Binder mutations against a DUF370 domain-containing protein

Target, a DUF370 domain-containing protein: MYIHLGRDYVLNDRDIIGIFNLETTTISPRGREFLNYAQKNGAVVSLSEELPQCYVLADAPVDTVYLSELSSAAMKRRAEQTIQ

Starting minibinder: DEVLKEFTSPFEAAAFLRKVLGDNIVGFRPSSPGTRMRAVKEDGSQKIVITLKSRSLAEKVAYSLAAIGEEKLKEGKVVSIRVEGNRVVIEYRN

All structures and binding changes here are computed predictions, not laboratory measurements.

1. Q: Binder Gly27 pairs its strand backbone with target Ile19, and loop residue Lys53 forms a salt bridge with target Asp59. Would one expect Gly27→Met/Lys53→Arg to bind less well than the starting design?
A: No, far better binding is predicted, and this becomes the incumbent, the best design so far and the base for further mutations. Both interactions persist, and Met27 adds contact with target Ile16, Ile19 and Ile83. Covering these hydrophobic residues probably helps, though neither mutation is tested alone.

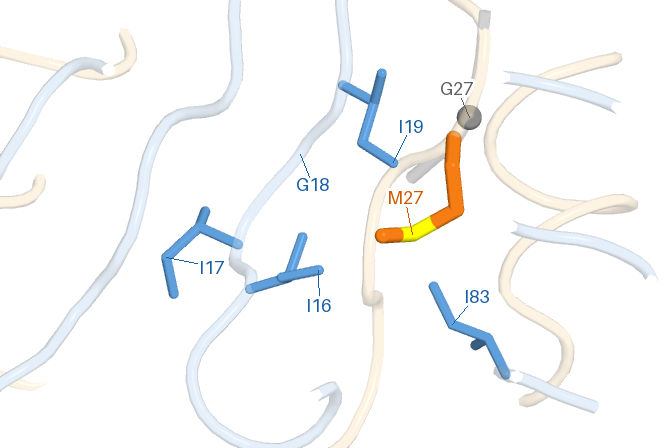
Gly27→Met near target Ile16, Ile19 and Ile83, with the old residue gray, the new orange and target residues blue. The close-ups each come from a single predicted structure, whose polar contacts are dashed; the discussion ignores those that don't recur across predictions.

2. Q: Binder Met27 touches those isoleucines, while helical Glu70 hydrogen-bonds to target Ser28 and the Arg30 backbone. Is the effect of Met27→Phe/Glu70→Trp on affinity positive, negative or null?
A: Negative, in the prediction. Phe27 still reaches the isoleucines, but Trp70 merely rests against target Ser28. The lost hydrogen bonds may contribute.

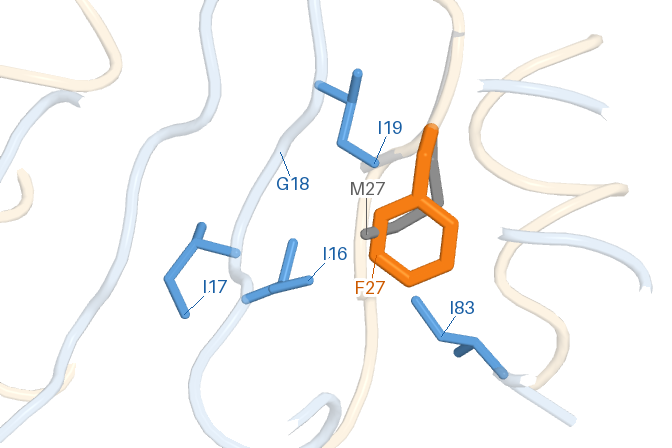
Met27→Phe beside target Ile16 through Ile19 and Ile83.

3. Q: Binder Arg53 forms a salt bridge with target Asp59. Would an Arg53→Asn variant lose grip?
A: No, its modelled grip is about the same, and the incumbent stays. Asn53 hydrogen-bonds to that aspartate, suggesting that a neutral polar partner suffices.

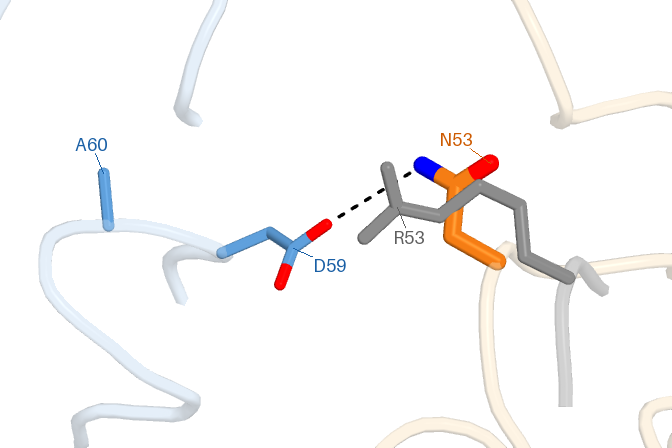
Arg53→Asn beside target Asp59 and Ala60.

4. Q: Lys60, on the binder's second helix, forms a salt bridge with target Asp63. Does the Lys60→Leu variant hold on as well as before?
A: Yes, it is predicted to hold better, and becomes the incumbent. Leu60 touches target Phe34, Tyr37 and Ala38 as well as Asp63. Burying this largely nonpolar helix face apparently outweighs the charge pair.

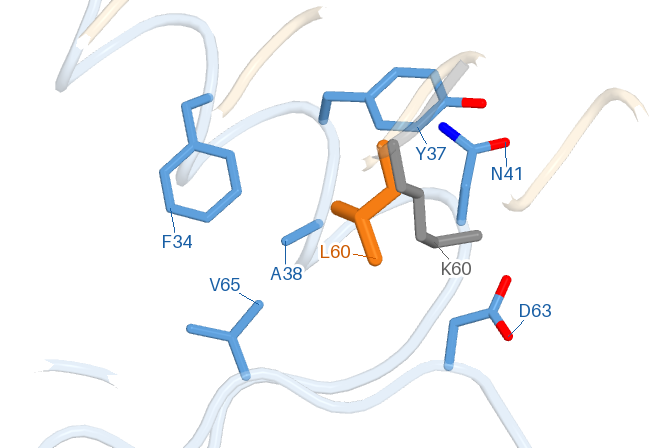
Lys60→Leu among target Phe34, Tyr37, Ala38 and Asp63.

5. Q: Binder strand residue Phe28 lies against target Ile17. Imagine the incumbent changed only by Phe28→Asp: how would its affinity compare?
A: Predicted affinity is far lower. Asp28 only grazes target Ile17 and Gly18, and its strand neighbours lose contacts too. A small charged group probably suits this hydrophobic spot poorly.

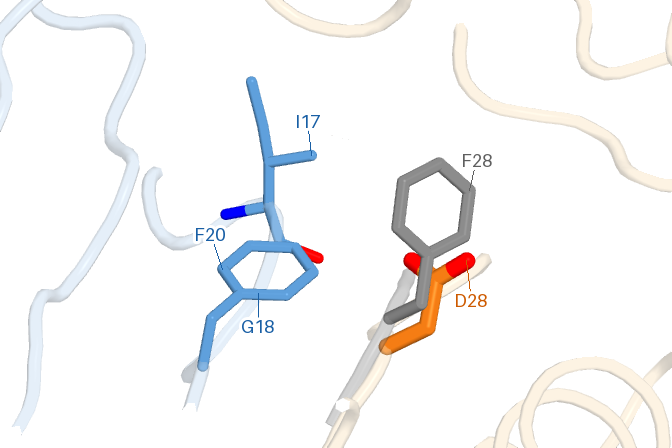
Phe28→Asp beside target Ile17, Gly18 and Phe20.

6. Q: Binder loop residue Ile25 touches target Phe20, and helical Glu59 touches target Tyr37. Would one anticipate weaker binding from Ile25→Val/Glu59→Val?
A: No, comparable binding is predicted, and the incumbent stays. Each valine keeps its predecessor's aromatic partner, which may explain the tolerance.

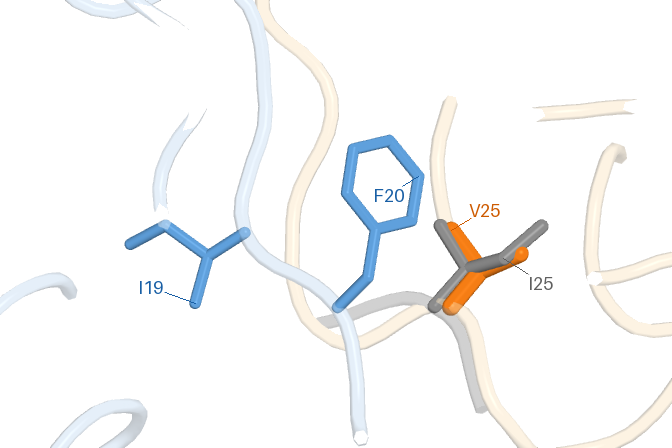
Ile25→Val beside target Ile19 and Phe20.

7. Q: Binder Glu70 hydrogen-bonds to target Ser28 and lies against Arg30. Is the effect of Glu70→Leu positive, negative or null?
A: The computed effect on affinity is negative. Leu70 still touches the arginine but cannot hydrogen-bond to the serine, suggesting that nonpolar contact is an inadequate substitute here.

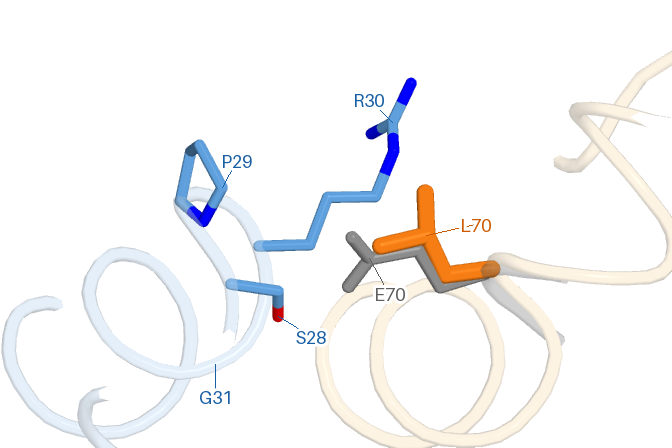
Glu70→Leu beside target Ser28 through Gly31.

8. Q: On the binder's second helix, Val61 grazes target Ile17 and Leu57, while Tyr63 meets target Glu33, Phe34 and Tyr37. Would a Val61→Tyr/Tyr63→Met variant lose grip?
A: Yes, its grip is predicted to loosen. Met63 keeps the same partners, and Tyr61 presses against target Ile17, Phe20 and Leu57, but binder Arg29 and Glu59 lose contacts. The added bulk may shift the fit, though either mutation could be responsible.

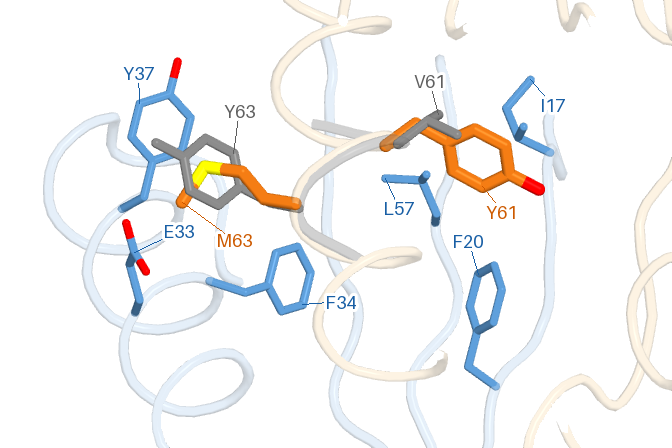
Val61→Tyr/Tyr63→Met among target Ile17, Phe20, Glu33, Phe34, Tyr37 and Leu57.

9. Q: Binder Glu70 engages target Ser28 and Arg30. Does the Glu70→Asp variant hold on as well as before?
A: Yes, about as well in the prediction, and the incumbent stays. Asp70 touches both residues and forms a salt bridge with the arginine. Keeping a carboxylate seems to matter more than its exact reach.

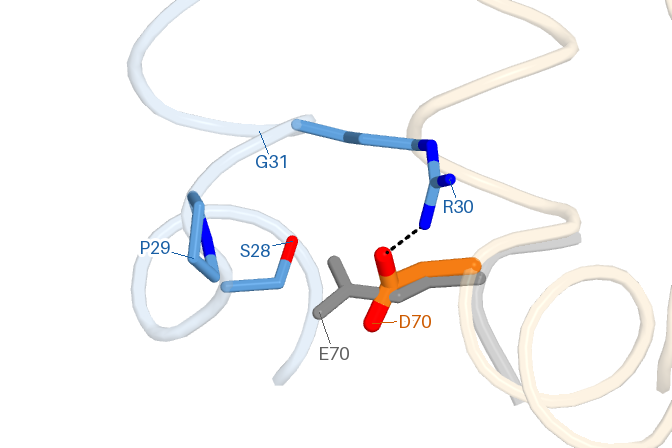
Glu70→Asp beside target Ser28 through Gly31.

10. Q: Binder strand residue Arg29 hydrogen-bonds to the backbones of target Asp13, Ile16 and Ile17, and helical Ile68 touches target Phe20. Imagine a version differing only by Arg29→Tyr/Ile68→Glu: how would its affinity compare?
A: Predicted affinity is higher, making this the incumbent. Tyr29 keeps the backbone pairing with target Ile17 and nestles among Ile16, Ile17, Ile19 and Ile83, while Glu68 hydrogen-bonds to target Tyr55. The hydrophobic cover, the new bond or both could account for the gain.

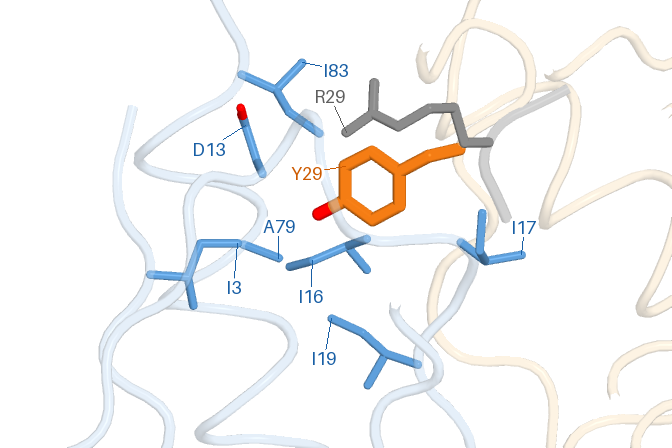
Arg29→Tyr among target Asp13, Ile16, Ile17, Ile19 and Ile83.

11. Q: Binder Leu60 now sits among target Phe34, Tyr37, Ala38, Leu57 and Val65. Would one expect Leu60→Asp to bind less well?
A: Yes, weaker binding is predicted. Of those partners, Asp60 keeps only target Leu57, and it lies close to target Asp63. Lost packing and repulsion between the acids are both likely costs.

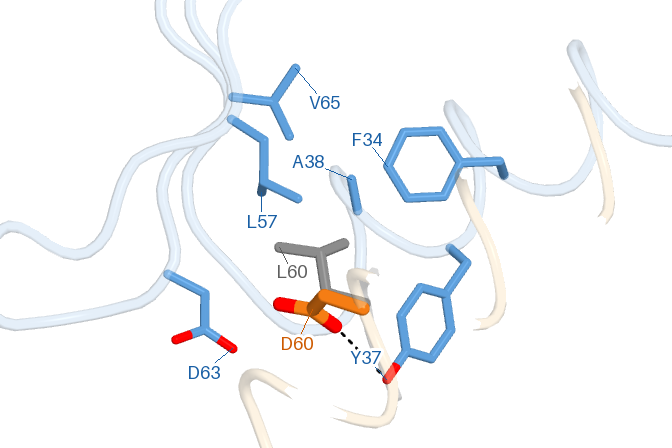
Leu60→Asp among target Phe34, Tyr37, Leu57, Asp63 and Val65.

12. Q: Phe11, on the binder's first helix, touches target Glu80 and Ile83, and Ile25 touches target Phe20. Is the effect of Phe11→Asn/Ile25→Trp positive, negative or null?
A: Strongly negative for predicted affinity. Asn11 has no lasting partner, Trp25 meets target Lys76 instead, and binder Asn24 loses its backbone bond to target Asn21. Disruption at either site could contribute.

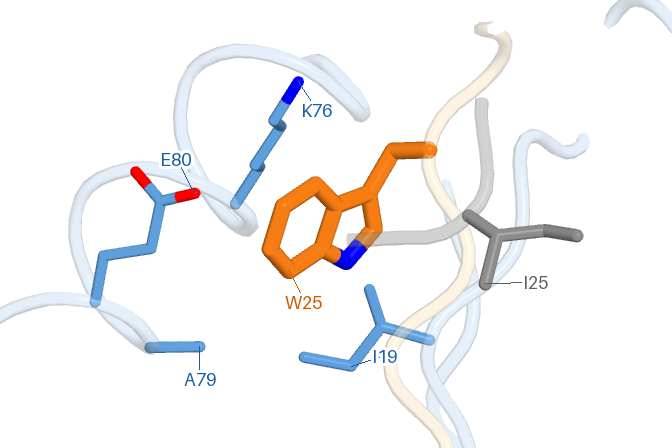
Ile25→Trp near target Ile19, Lys76, Ala79 and Glu80, with the old binder laid onto the new pose.

13. Q: Binder Leu60 occupies its hydrophobic pocket, and Ala67, farther along the helix, touches target Arg30. Would a Leu60→Val/Ala67→Tyr variant lose grip?
A: Yes, its modelled grip loosens greatly. Val60 reaches only target Phe34 and Leu57, and Tyr67 just brushes target Asn21, Glu23 and Arg30. Valine may underfill the pocket, tyrosine may be too bulky, or both.

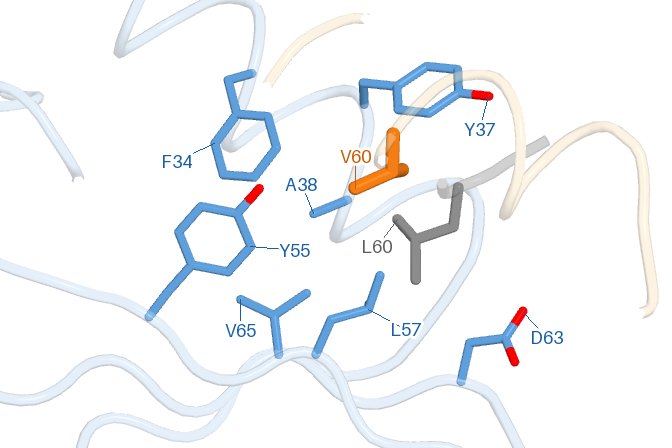
Leu60→Val among target Phe34, Tyr37, Ala38, Leu57 and Val65.

14. Q: Leu73, on the binder's second helix, leans on target Arg30. Does the Leu73→Trp variant hold on as well as before?
A: No, it is predicted to hold less well. Trp73 still touches the arginine, but binder Glu70 loses its hydrogen bond to that residue's backbone, perhaps because the large ring disturbs the local fit.

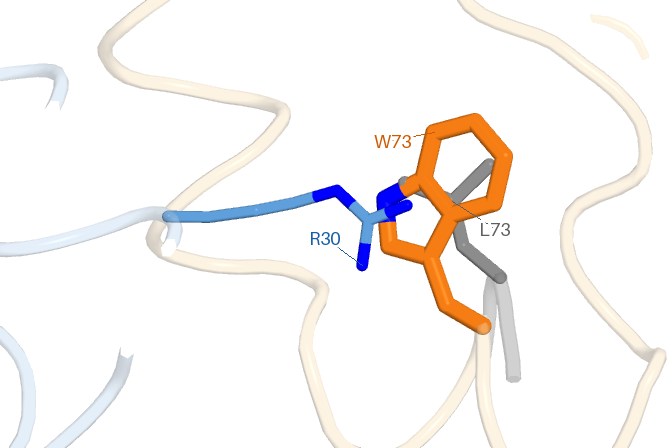
Leu73→Trp beside target Arg30.

15. Q: Binder Leu60 fills the pocket by target Phe34, and Ser64, one turn along, touches that ring and hydrogen-bonds to target Tyr55. Imagine the incumbent with Leu60→Phe/Ser64→Phe: how would its affinity compare?
A: Computed affinity is far lower. Both new rings make broad contact, including with target Phe34 and Leu57, but the serine's hydrogen bond disappears, along with those from binder Glu68 to target Tyr55 and from binder Glu70 to target Arg30. Together the rings probably overfill the space.

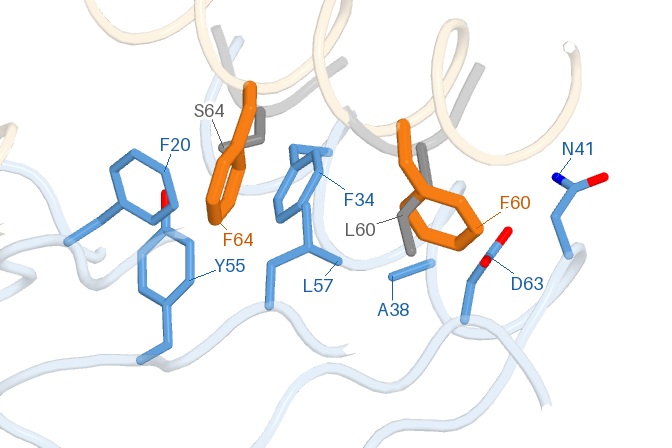
Leu60→Phe/Ser64→Phe among target Phe20, Phe34, Tyr55 and Leu57.

16. Q: Binder Ile25 rests against target Phe20. Would one anticipate weaker binding from Ile25→Trp alone?
A: Yes, far weaker binding is predicted. Trp25 lies by target Ser72 and Lys76, and binder Asn24 and Val26 lose their backbone bonds to target Asn21 and Ile19. Tryptophan is thus costly even with binder Phe11 intact, probably because it unsettles the strand pairing.

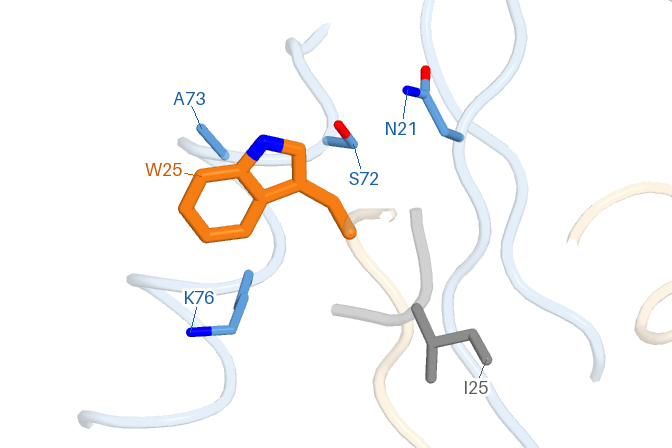
Ile25→Trp near target Asn21, Ser72 and Lys76, with the old binder laid onto the new pose.

17. Q: Binder Met27 touches and pairs with target Ile19, whereas Ser45, on another strand, has no consistent target partner. Is the effect of Met27→Gly/Ser45→Val positive, negative or null?
A: Negative for predicted affinity. Gly27 keeps only the backbone bond, Val45 remains unengaged, and binder Pro10 and Phe11 lose contact with target Ile83. Lost methionine packing is the likelier cause, consistent with trial 1, though it is not isolated.

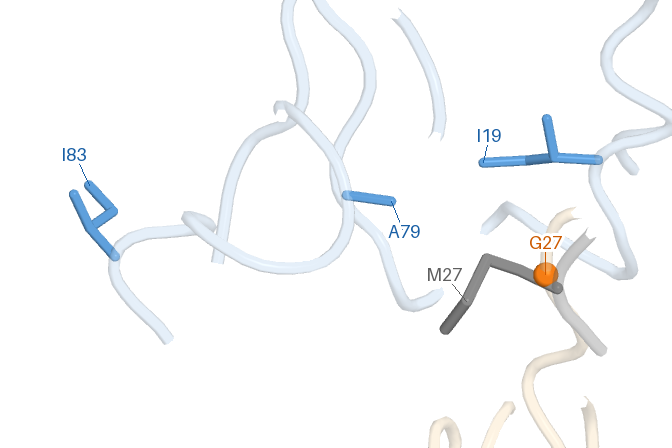
Met27→Gly beside target Ile19, Ala79 and Ile83.

18. Q: Binder Glu70 hydrogen-bonds to target Ser28 and the Arg30 backbone. Would a Glu70→Ile variant lose grip?
A: Yes, its predicted grip loosens sharply. Ile70 finds no stable partner, and binder Asn24 and Ile25 lose hold of target Asn21 and Phe20. Removing the polar anchor may let the binder shift, though the contacts leave unclear why isoleucine is more disruptive than leucine.

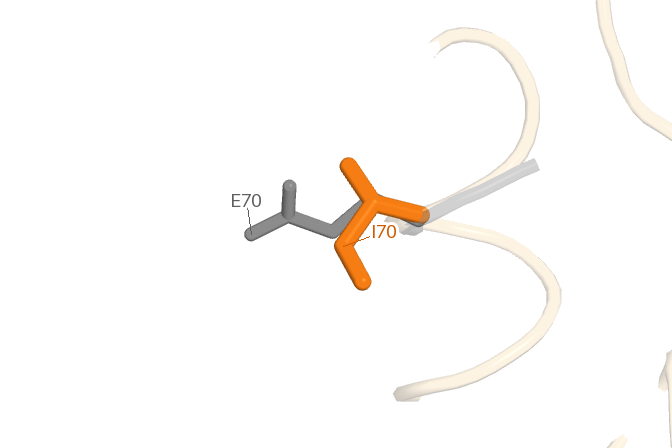
Glu70→Ile, with the old binder laid onto the new pose and no target residue close enough to draw.

The best design overall comes from trial 10. It carries Gly27→Met/Arg29→Tyr/Lys53→Arg/Lys60→Leu/Ile68→Glu and is predicted to bind far better than the start, with a confidently modelled interface.

Final sequence: DEVLKEFTSPFEAAAFLRKVLGDNIVMFYPSSPGTRMRAVKEDGSQKIVITLRSRSLAELVAYSLAAEGEEKLKEGKVVSIRVEGNRVVIEYRN

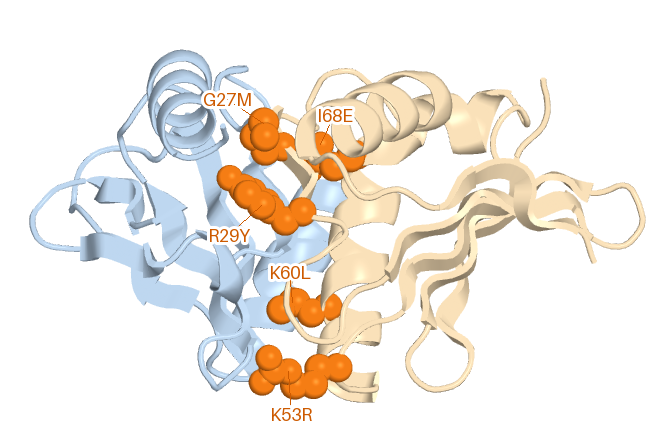
The final complex, with the target pale blue, the binder pale orange and side chains that differ from the start as orange spheres.

The predictions favor a binder whose residues 24 to 29 pair, backbone to backbone, with target Ile17 through Asn21 and cover the nearby surface with hydrophobic side chains. That means a modest aliphatic residue at binder position 25 and phenylalanine at 28. Met27 and Tyr29 also appear to suit, although their support comes from paired mutations.

Along the binder's second helix, the predictions favor leucine at 60 for the pocket around target Phe34, and glutamate or aspartate at 70 for target Ser28 and Arg30. In the best design, binder Ser64 and Glu68 also hydrogen-bond to target Tyr55. Binder loop position 53 accepts either arginine or asparagine opposite target Asp59.

The predictions disfavor aspartate at binder position 28, a charge at 60, tryptophan at 25 or 73, nonpolar residues at 70, and phenylalanines at both 60 and 64. Extra bulk appears to help only where it leaves the strand pairing and polar anchors intact.